# Nanobody design against MutM

The target is formamidopyrimidine-DNA glycosylase MutM from Alphaproteobacteria.

Target sequence: MPELPEVETVRRGLIPAMEGRRIISAQLRRKDLRFAFPDRMAERLTGTRVERLDRRAKYLLARLGSGETLLMHLGMSGRFSITADDLARQPGDFVYAPAANPAHDHVVLQLEGGATVTYNDPRRFGFMTLFETAQEASHPFLAPLGTSTEKFRTSCSKFSPTGMPS

Starting nanobody, numbered sequentially along the chain: EVQLQASGGGFVQPGGSLRLSCAASGATSNTIYQGWFRQAPGKEREFVSAILLDGGTSHYYADSVKGRFTISRDNSKNTVYLQMNSLRAEDTATYYCAWRVDTGGGRLELYWGQGTQVTVSS

Here is the predicted structure of the unmutated complex.
């Protein structure tokens, strides 16, 4: 049961709404998911540009113009939805999510260009953290994955997911 | 170094109006974001309104204030305003301005004002 195709599908679905766009506001509706949100996360995200969305294993990585990276793990029930005013994307478009209960919307990002990206997680097994991008090689969640950031799609090897997200 | 001074708060009855000001001093020539946030006692700081100055000028509002609040700027005075009309008890909070400025070297610094109290009470 591979989880990598699901995370890759989410990454590709978020790119049109997020890459190259500044975060106008970030709203955290809780102090935590599986772990506490990073200190001052909403403020650290506000006004910075999402330069690129990357993936390493089951982690989504938003590279920010501030020199930080937002790491996101969806857990078992985490999902994103996108609402946009752009005619190229219909109102109510979603990133592979069934209808979601708004009571479980935990992070809401308003993006330059009119898109709103919402993270919904009924079980709260996902998590998010912020770190200096220059420190990625030593990050506790990413260091065990090795040094494949520049080549995350160049190997002909297939991933063999271990199943349980951490 | 950038310093922000927020002012214009006060005590007002429901339905009333106030105009907040946020004046900046220091190196603000590369400002890309000028925003207002608020924090009521015991609650998280929340977004109210912002102007984005990157590639044009765009105005943004939280849903709770759309149609009642208007953000504007006076570039000649290095000042951002928040006109607050039809005020309600739930608008009671300390209001903070926040600017994100490119201060050189590729660093985007976020600066905060000290806040100004708005109290809406009958």

All structures and binding outcomes described here are computed, not measured.

## Y33->F

The CDR1 mutant Y33->F underperforms the starting nanobody in silico. It keeps the aromatic ring and drops the hydroxyl. Neither version has a reliable predicted pose, so contacts cannot explain the difference.

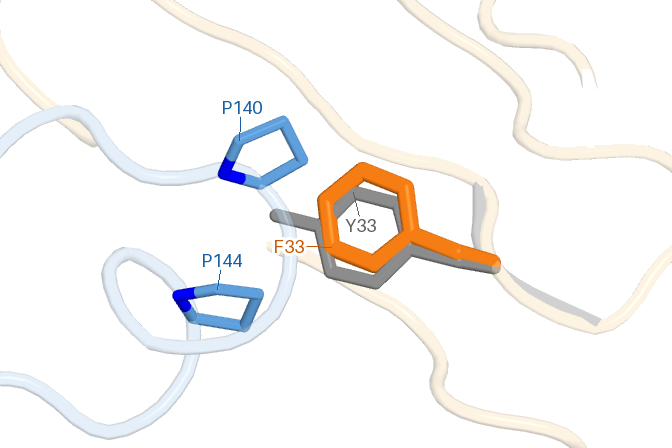
Y33->F with target P140 and P144, showing the old side chain in gray, the new one in orange and target residues in blue. In every panel, a dashed line is a polar contact in that particular model; some don't hold up in repeat predictions, and the text doesn't count them.

## D54->Q + G106->Y + L108->Q

This mutant also underperforms the starting design in silico. It removes a negative charge from CDR2, while CDR3 trades a flexible glycine for a ring and a leucine for a polar amide. Placement on the target remains uncertain, leaving no contacts to interpret.

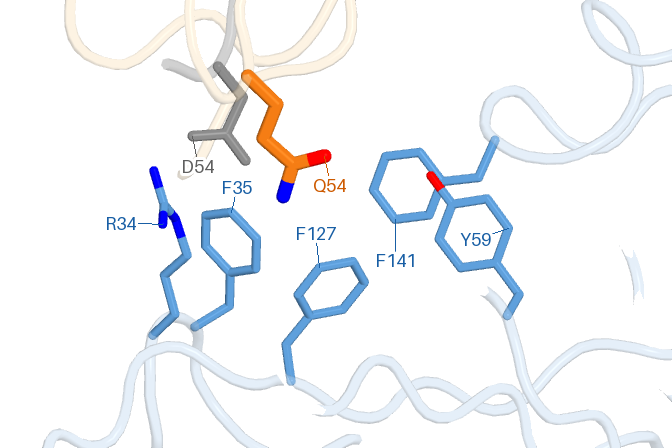
D54->Q with target R34, F35, Y59, F127 and F141.

## I32->Y + V101->I + R107->L

In silico, this mutant outperforms the starting design, and it becomes the current lead with all three mutations.

A well-defined pose now appears. In CDR1, Y32 makes a backbone hydrogen bond to target R22. In CDR3, L107 grazes target S66 and G67, while I101 has no consistent contact. Since the mutations arrive together, their individual contributions are unknown.

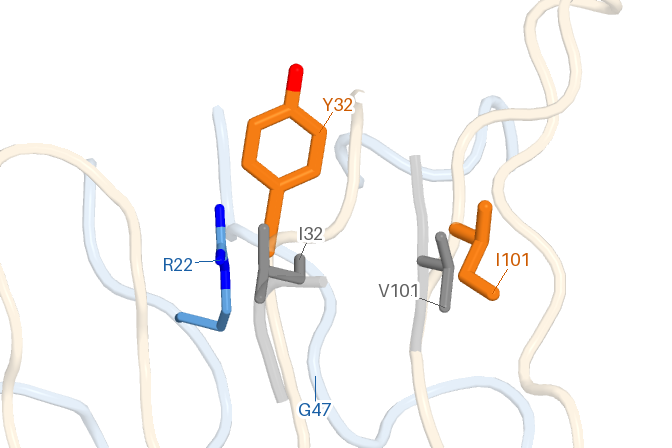
I32->Y + V101->I with target R22 and G47.

## Y32->Q + Y33->L + L107->S

The mutant underperforms the current lead by a wide margin in silico, and the pose becomes unreliable.

In the lead, Y33 hydrogen-bonds to the backbone of target I24 and rests against target I24, T46 and G47. Leucine offers neither a ring nor a hydroxyl, a plausible cost. However, Y32, bonded to target R22, and the lightly engaged L107 change too.

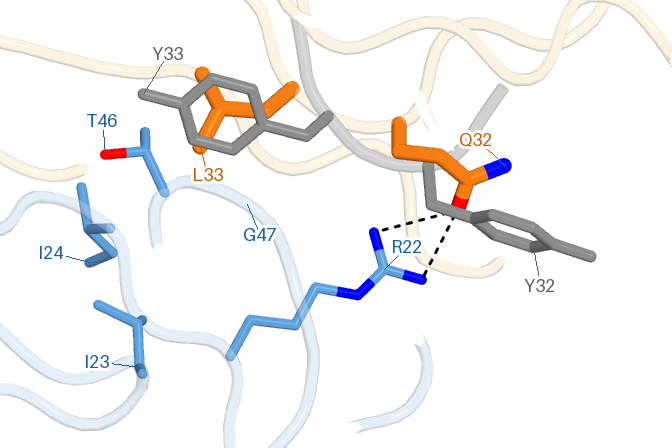
Y32->Q + Y33->L with target R22, I23, I24, T46 and G47.

## A50->P + L107->R + L108->F

Here the mutant greatly underperforms the current lead in silico and has no dependable pose.

All three original residues make only glancing contacts: A50 with target I24, L107 with target S66 and G67, and L108 with target G65 and S66. Proline may distort the backbone at the start of CDR2, or the larger CDR3 side chains may fit poorly.

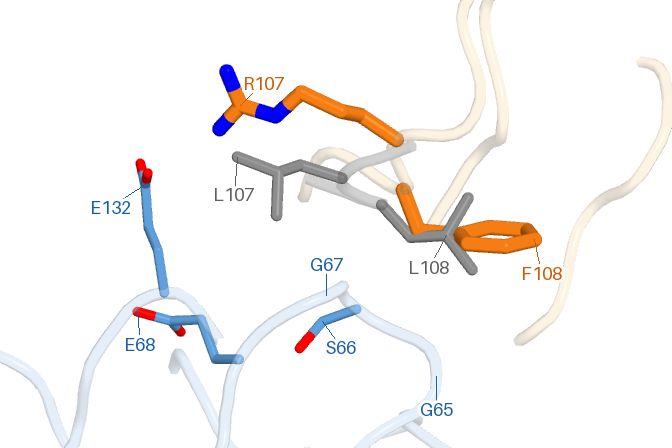
L107->R + L108->F with target G65, S66, G67, E68 and E132.

## Y33->L + D54->E + L108->F

These mutations leave the nanobody underperforming the current lead heavily in silico, with its placement unresolved.

The lead's D54 forms salt bridges with target R22 and R49, and glutamate keeps that charge on a longer arm. Y33->L again removes the ring and hydroxyl beside target I24, and L108->F again adds bulk near target G65 and S66. Both are suspects, but neither is tested alone.

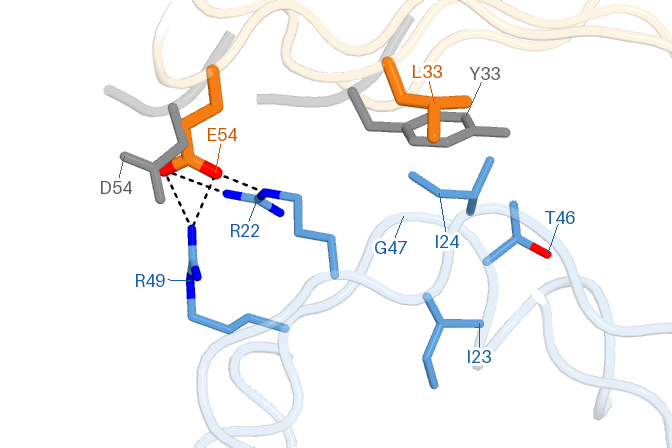
Y33->L + D54->E with target R22, I24, T46, G47 and R49.

## Y32->W + R100->Y + L108->G

Computed against the current lead, the mutant underperforms sharply and loses the defined pose.

R100 in CDR3 hydrogen-bonds to the backbone of target E43, R44 and T46 and lies against target G47 and T48. Arginine's guanidinium can donate to several carbonyls at once, which tyrosine cannot match. The larger ring at binder position 32 and the extra flexibility at 108 may also contribute.

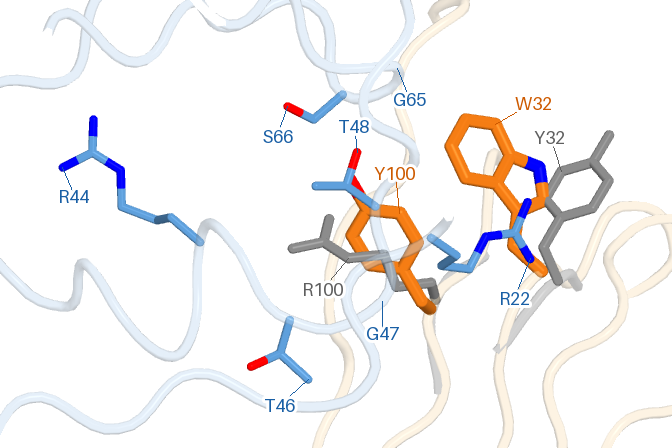
Y32->W + R100->Y with target R22, R44, T46, G47 and T48.

## D54->A + L107->K + L108->S

This mutant outperforms the current lead in silico and replaces it, carrying all three mutations forward.

Two leucines that only brushed the target give way to polar residues. K107 lies against target S66 and forms a salt bridge with target E132. S108 makes a backbone-to-backbone hydrogen bond with target S66, and the unchanged L110 gains packing against target T46.

Meanwhile, A54 gives up the salt bridges to target R22 and R49 and only skims R22. A better-seated CDR3 may outweigh that loss, or those bridges may have contributed little.

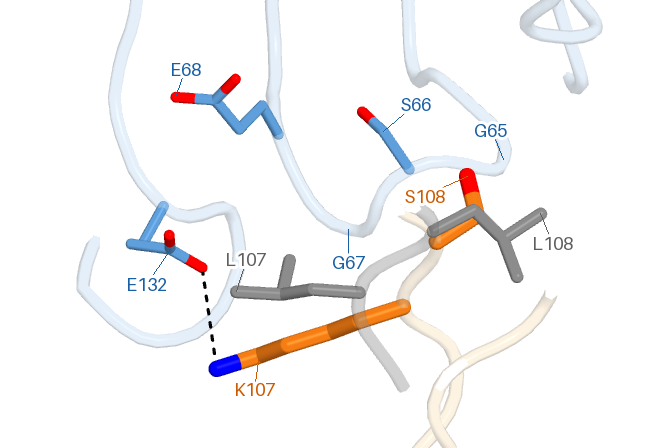
L107->K + L108->S with target G65, S66, G67, E68 and E132.

## L52->I + S108->R + L110->F

In silico the mutant falls far behind, underperforming the current lead and giving no trustworthy pose.

L52 in CDR2 fits against target R22, I24 and E112, and L110 against target E43 and T46. Both replacements are hydrophobic, but isoleucine branches nearer the backbone and phenylalanine is larger, so shape may matter. A bulky R108 could also disturb the backbone pairing with target S66.

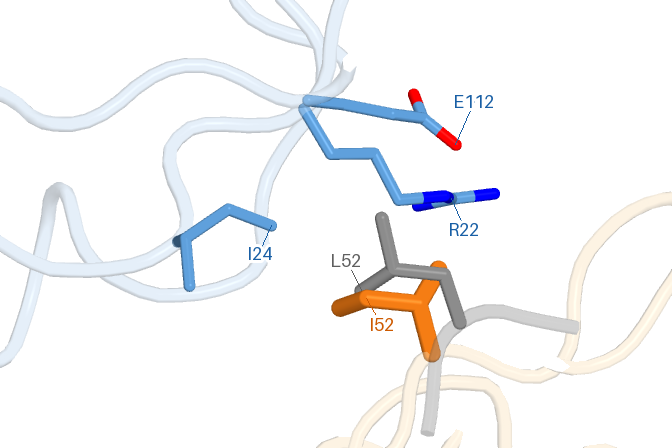
L52->I with target R22, I24 and E112.

## Y32->L + G55->Y + K107->G

The mutant underperforms the current lead substantially in silico, and its position on the target is uncertain.

Leucine replaces the Y32 ring that now packs against target R22. Glycine removes the lysine side chain that reaches target S66 and E132. G55 has no lasting target contact, though tyrosine there could restrict the CDR2 turn.

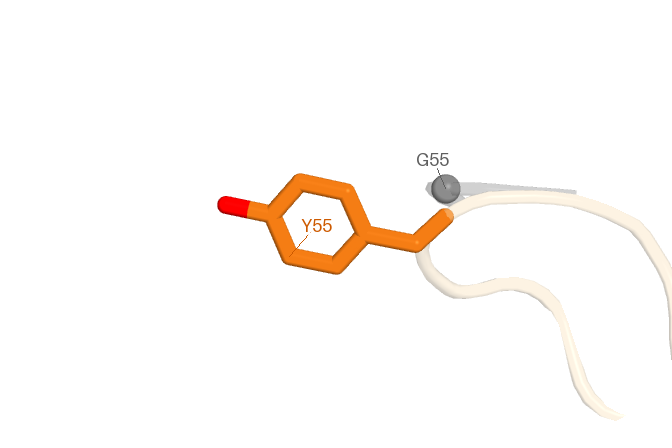
G55->Y, with no target residue near enough to be drawn.

## A54->Y + R100->Q + L110->F

With these mutations the design underperforms the current lead by a large amount in silico, and no clear pose emerges.

Glutamine can donate hydrogen bonds, but it is shorter than R100 and neutral, so it probably cannot span the backbone of target E43, R44 and T46. The other mutations introduce rings beside target R22, where A54 makes slight contact, and beside target E43 and T46, where L110 packs.

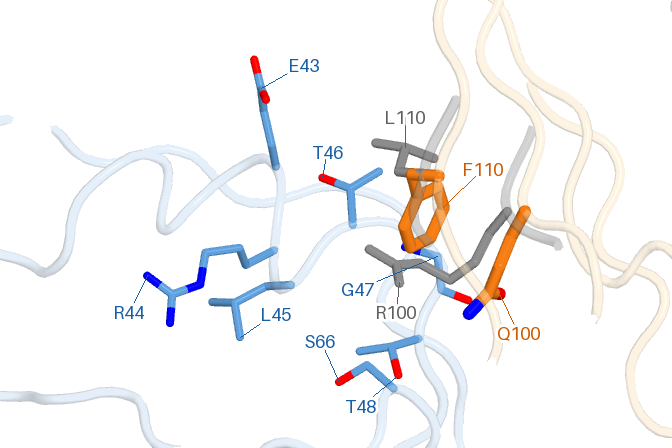
R100->Q + L110->F with target E43, R44, T46, G47 and T48.

## Y33->I + L52->N + L110->V

This combination severely underperforms the current lead in silico and cannot be placed reliably.

Three packing residues change at once. Y33 and L52 both cover target I24, and their replacements offer it less nonpolar surface. Isoleucine also lacks tyrosine's hydrogen-bonding hydroxyl. Valine shortens the side chain that meets target E43 and T46.

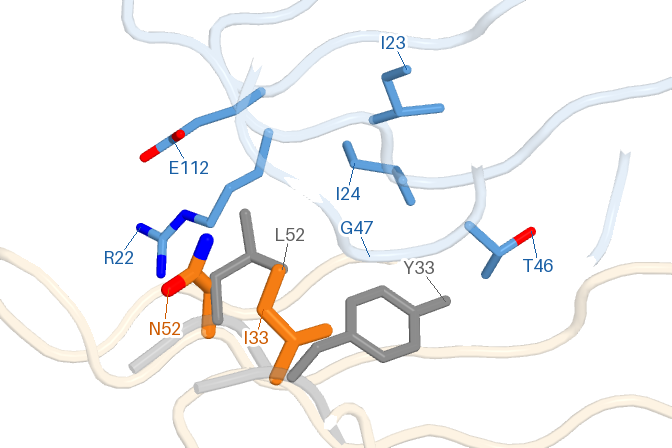
Y33->I + L52->N with target R22, I24, T46, G47 and E112.

## L53->G

In silico, L53->G outperforms the current lead by a wide margin and is kept as the new lead.

Neither leucine nor glycine at this CDR2 position holds a steady target contact, so contacts do not explain the gain. Glycine may permit a backbone shape that seats the neighboring L52 better, but that is conjecture.

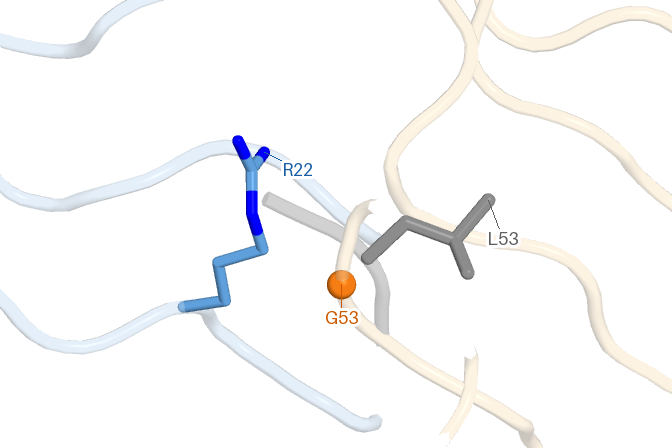
L53->G with target R22.

## R100->N

The mutant R100->N greatly underperforms the current lead in silico, and the defined pose disappears.

This single mutation isolates the effect of replacing R100. Asparagine is polar but much shorter, and is unlikely to bond to the backbone of target E43, R44 and T46 while also lying against target G47 and T48. Arginine's reach and multiple donors appear to anchor the modelled interface.

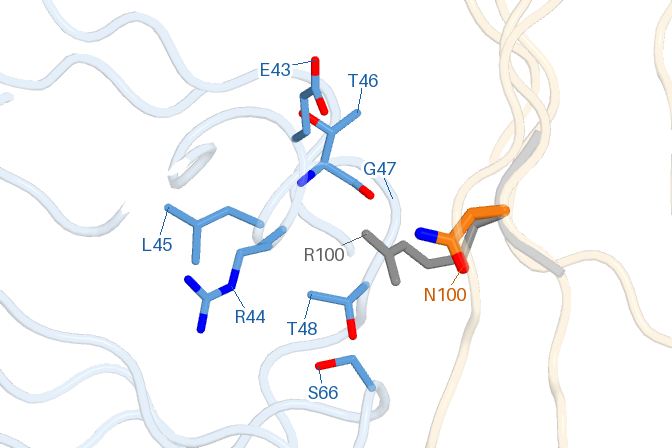
R100->N with target E43, R44, T46, G47 and T48.

## A50->W + R100->T + S108->N

Relative to the current lead, this mutant underperforms steeply in silico and lacks a credible pose.

Threonine is too short to reproduce the R100 network, which could be reason enough given the R100->N result. Tryptophan also adds considerable bulk where A50 just meets target I24, and asparagine enlarges the residue whose backbone pairs with target S66.

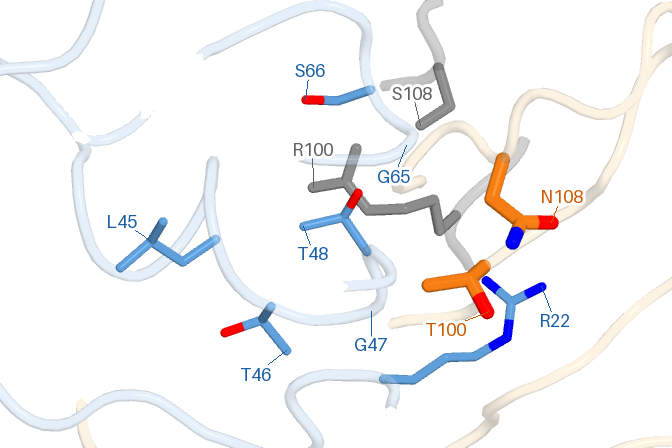
R100->T + S108->N with target L45, T46, G47, T48, G65 and S66.

## Y33->W + K107->Y + L110->A

The mutant underperforms the current lead by far in silico, with no settled placement.

Tryptophan keeps an aromatic ring near target I24 but changes its size and hydrogen-bonding geometry. Tyrosine cannot replace the salt bridge from K107 to target E132, and alanine removes most of the side chain that packs against target E43 and T46.

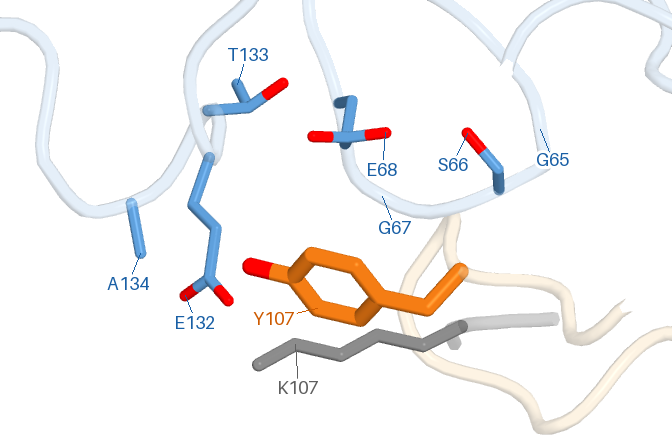
K107->Y with target S66, G67, E68 and E132.

## The final design and what the target wants

The best design carries I32->Y + L53->G + D54->A + V101->I + L107->K + L108->S, with position 107 having passed from the starting arginine through leucine to lysine. It far outperforms the starting nanobody in silico and has a confidently predicted interface.

Final sequence: EVQLQASGGGFVQPGGSLRLSCAASGATSNTYYQGWFRQAPGKEREFVSAILGAGGTSHYYADSVKGRFTISRDNSKNTVYLQMNSLRAEDTATYYCAWRIDTGGGKSELYWGQGTQVTVSS

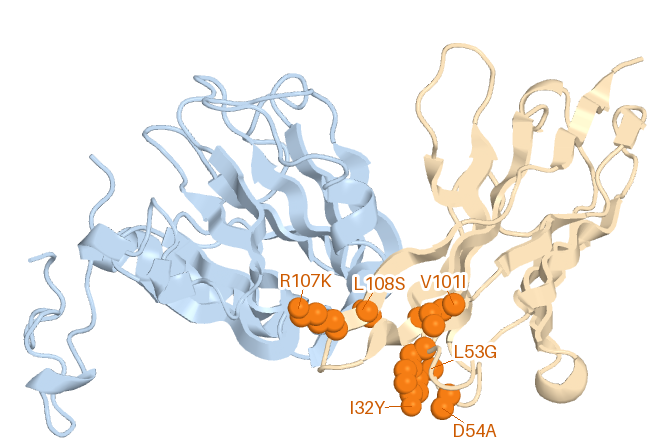
The final complex, with the target in pale blue, the binder in pale orange and side chains that differ from the start as orange spheres.

The predictions favor arginine at binder position 100, bonding to the backbone of target E43, R44 and T46. They also favor aromatic and aliphatic cover around target R22 and I24, supplied by binder Y32, Y33 and L52. Framework residues extend that cover: F47 meets target I24 and S25, while Y60 meets target I24 and E112 and bonds to the backbone of target G113. Binder F37 packs against target T46, W112 against target E43, and L110 against both.

In CDR3, the preferred design has lysine at 107 pairing with target E132 and a small serine at 108 beside target S66. In CDR2, glycine is strongly favored over leucine at 53, and an acid at 54 appears dispensable.

Above all, the predictions argue against replacing binder R100. They also discourage changing Y32, Y33, L52 or L110 and adding bulk at 50 or 108, though that evidence comes mostly from combined mutations.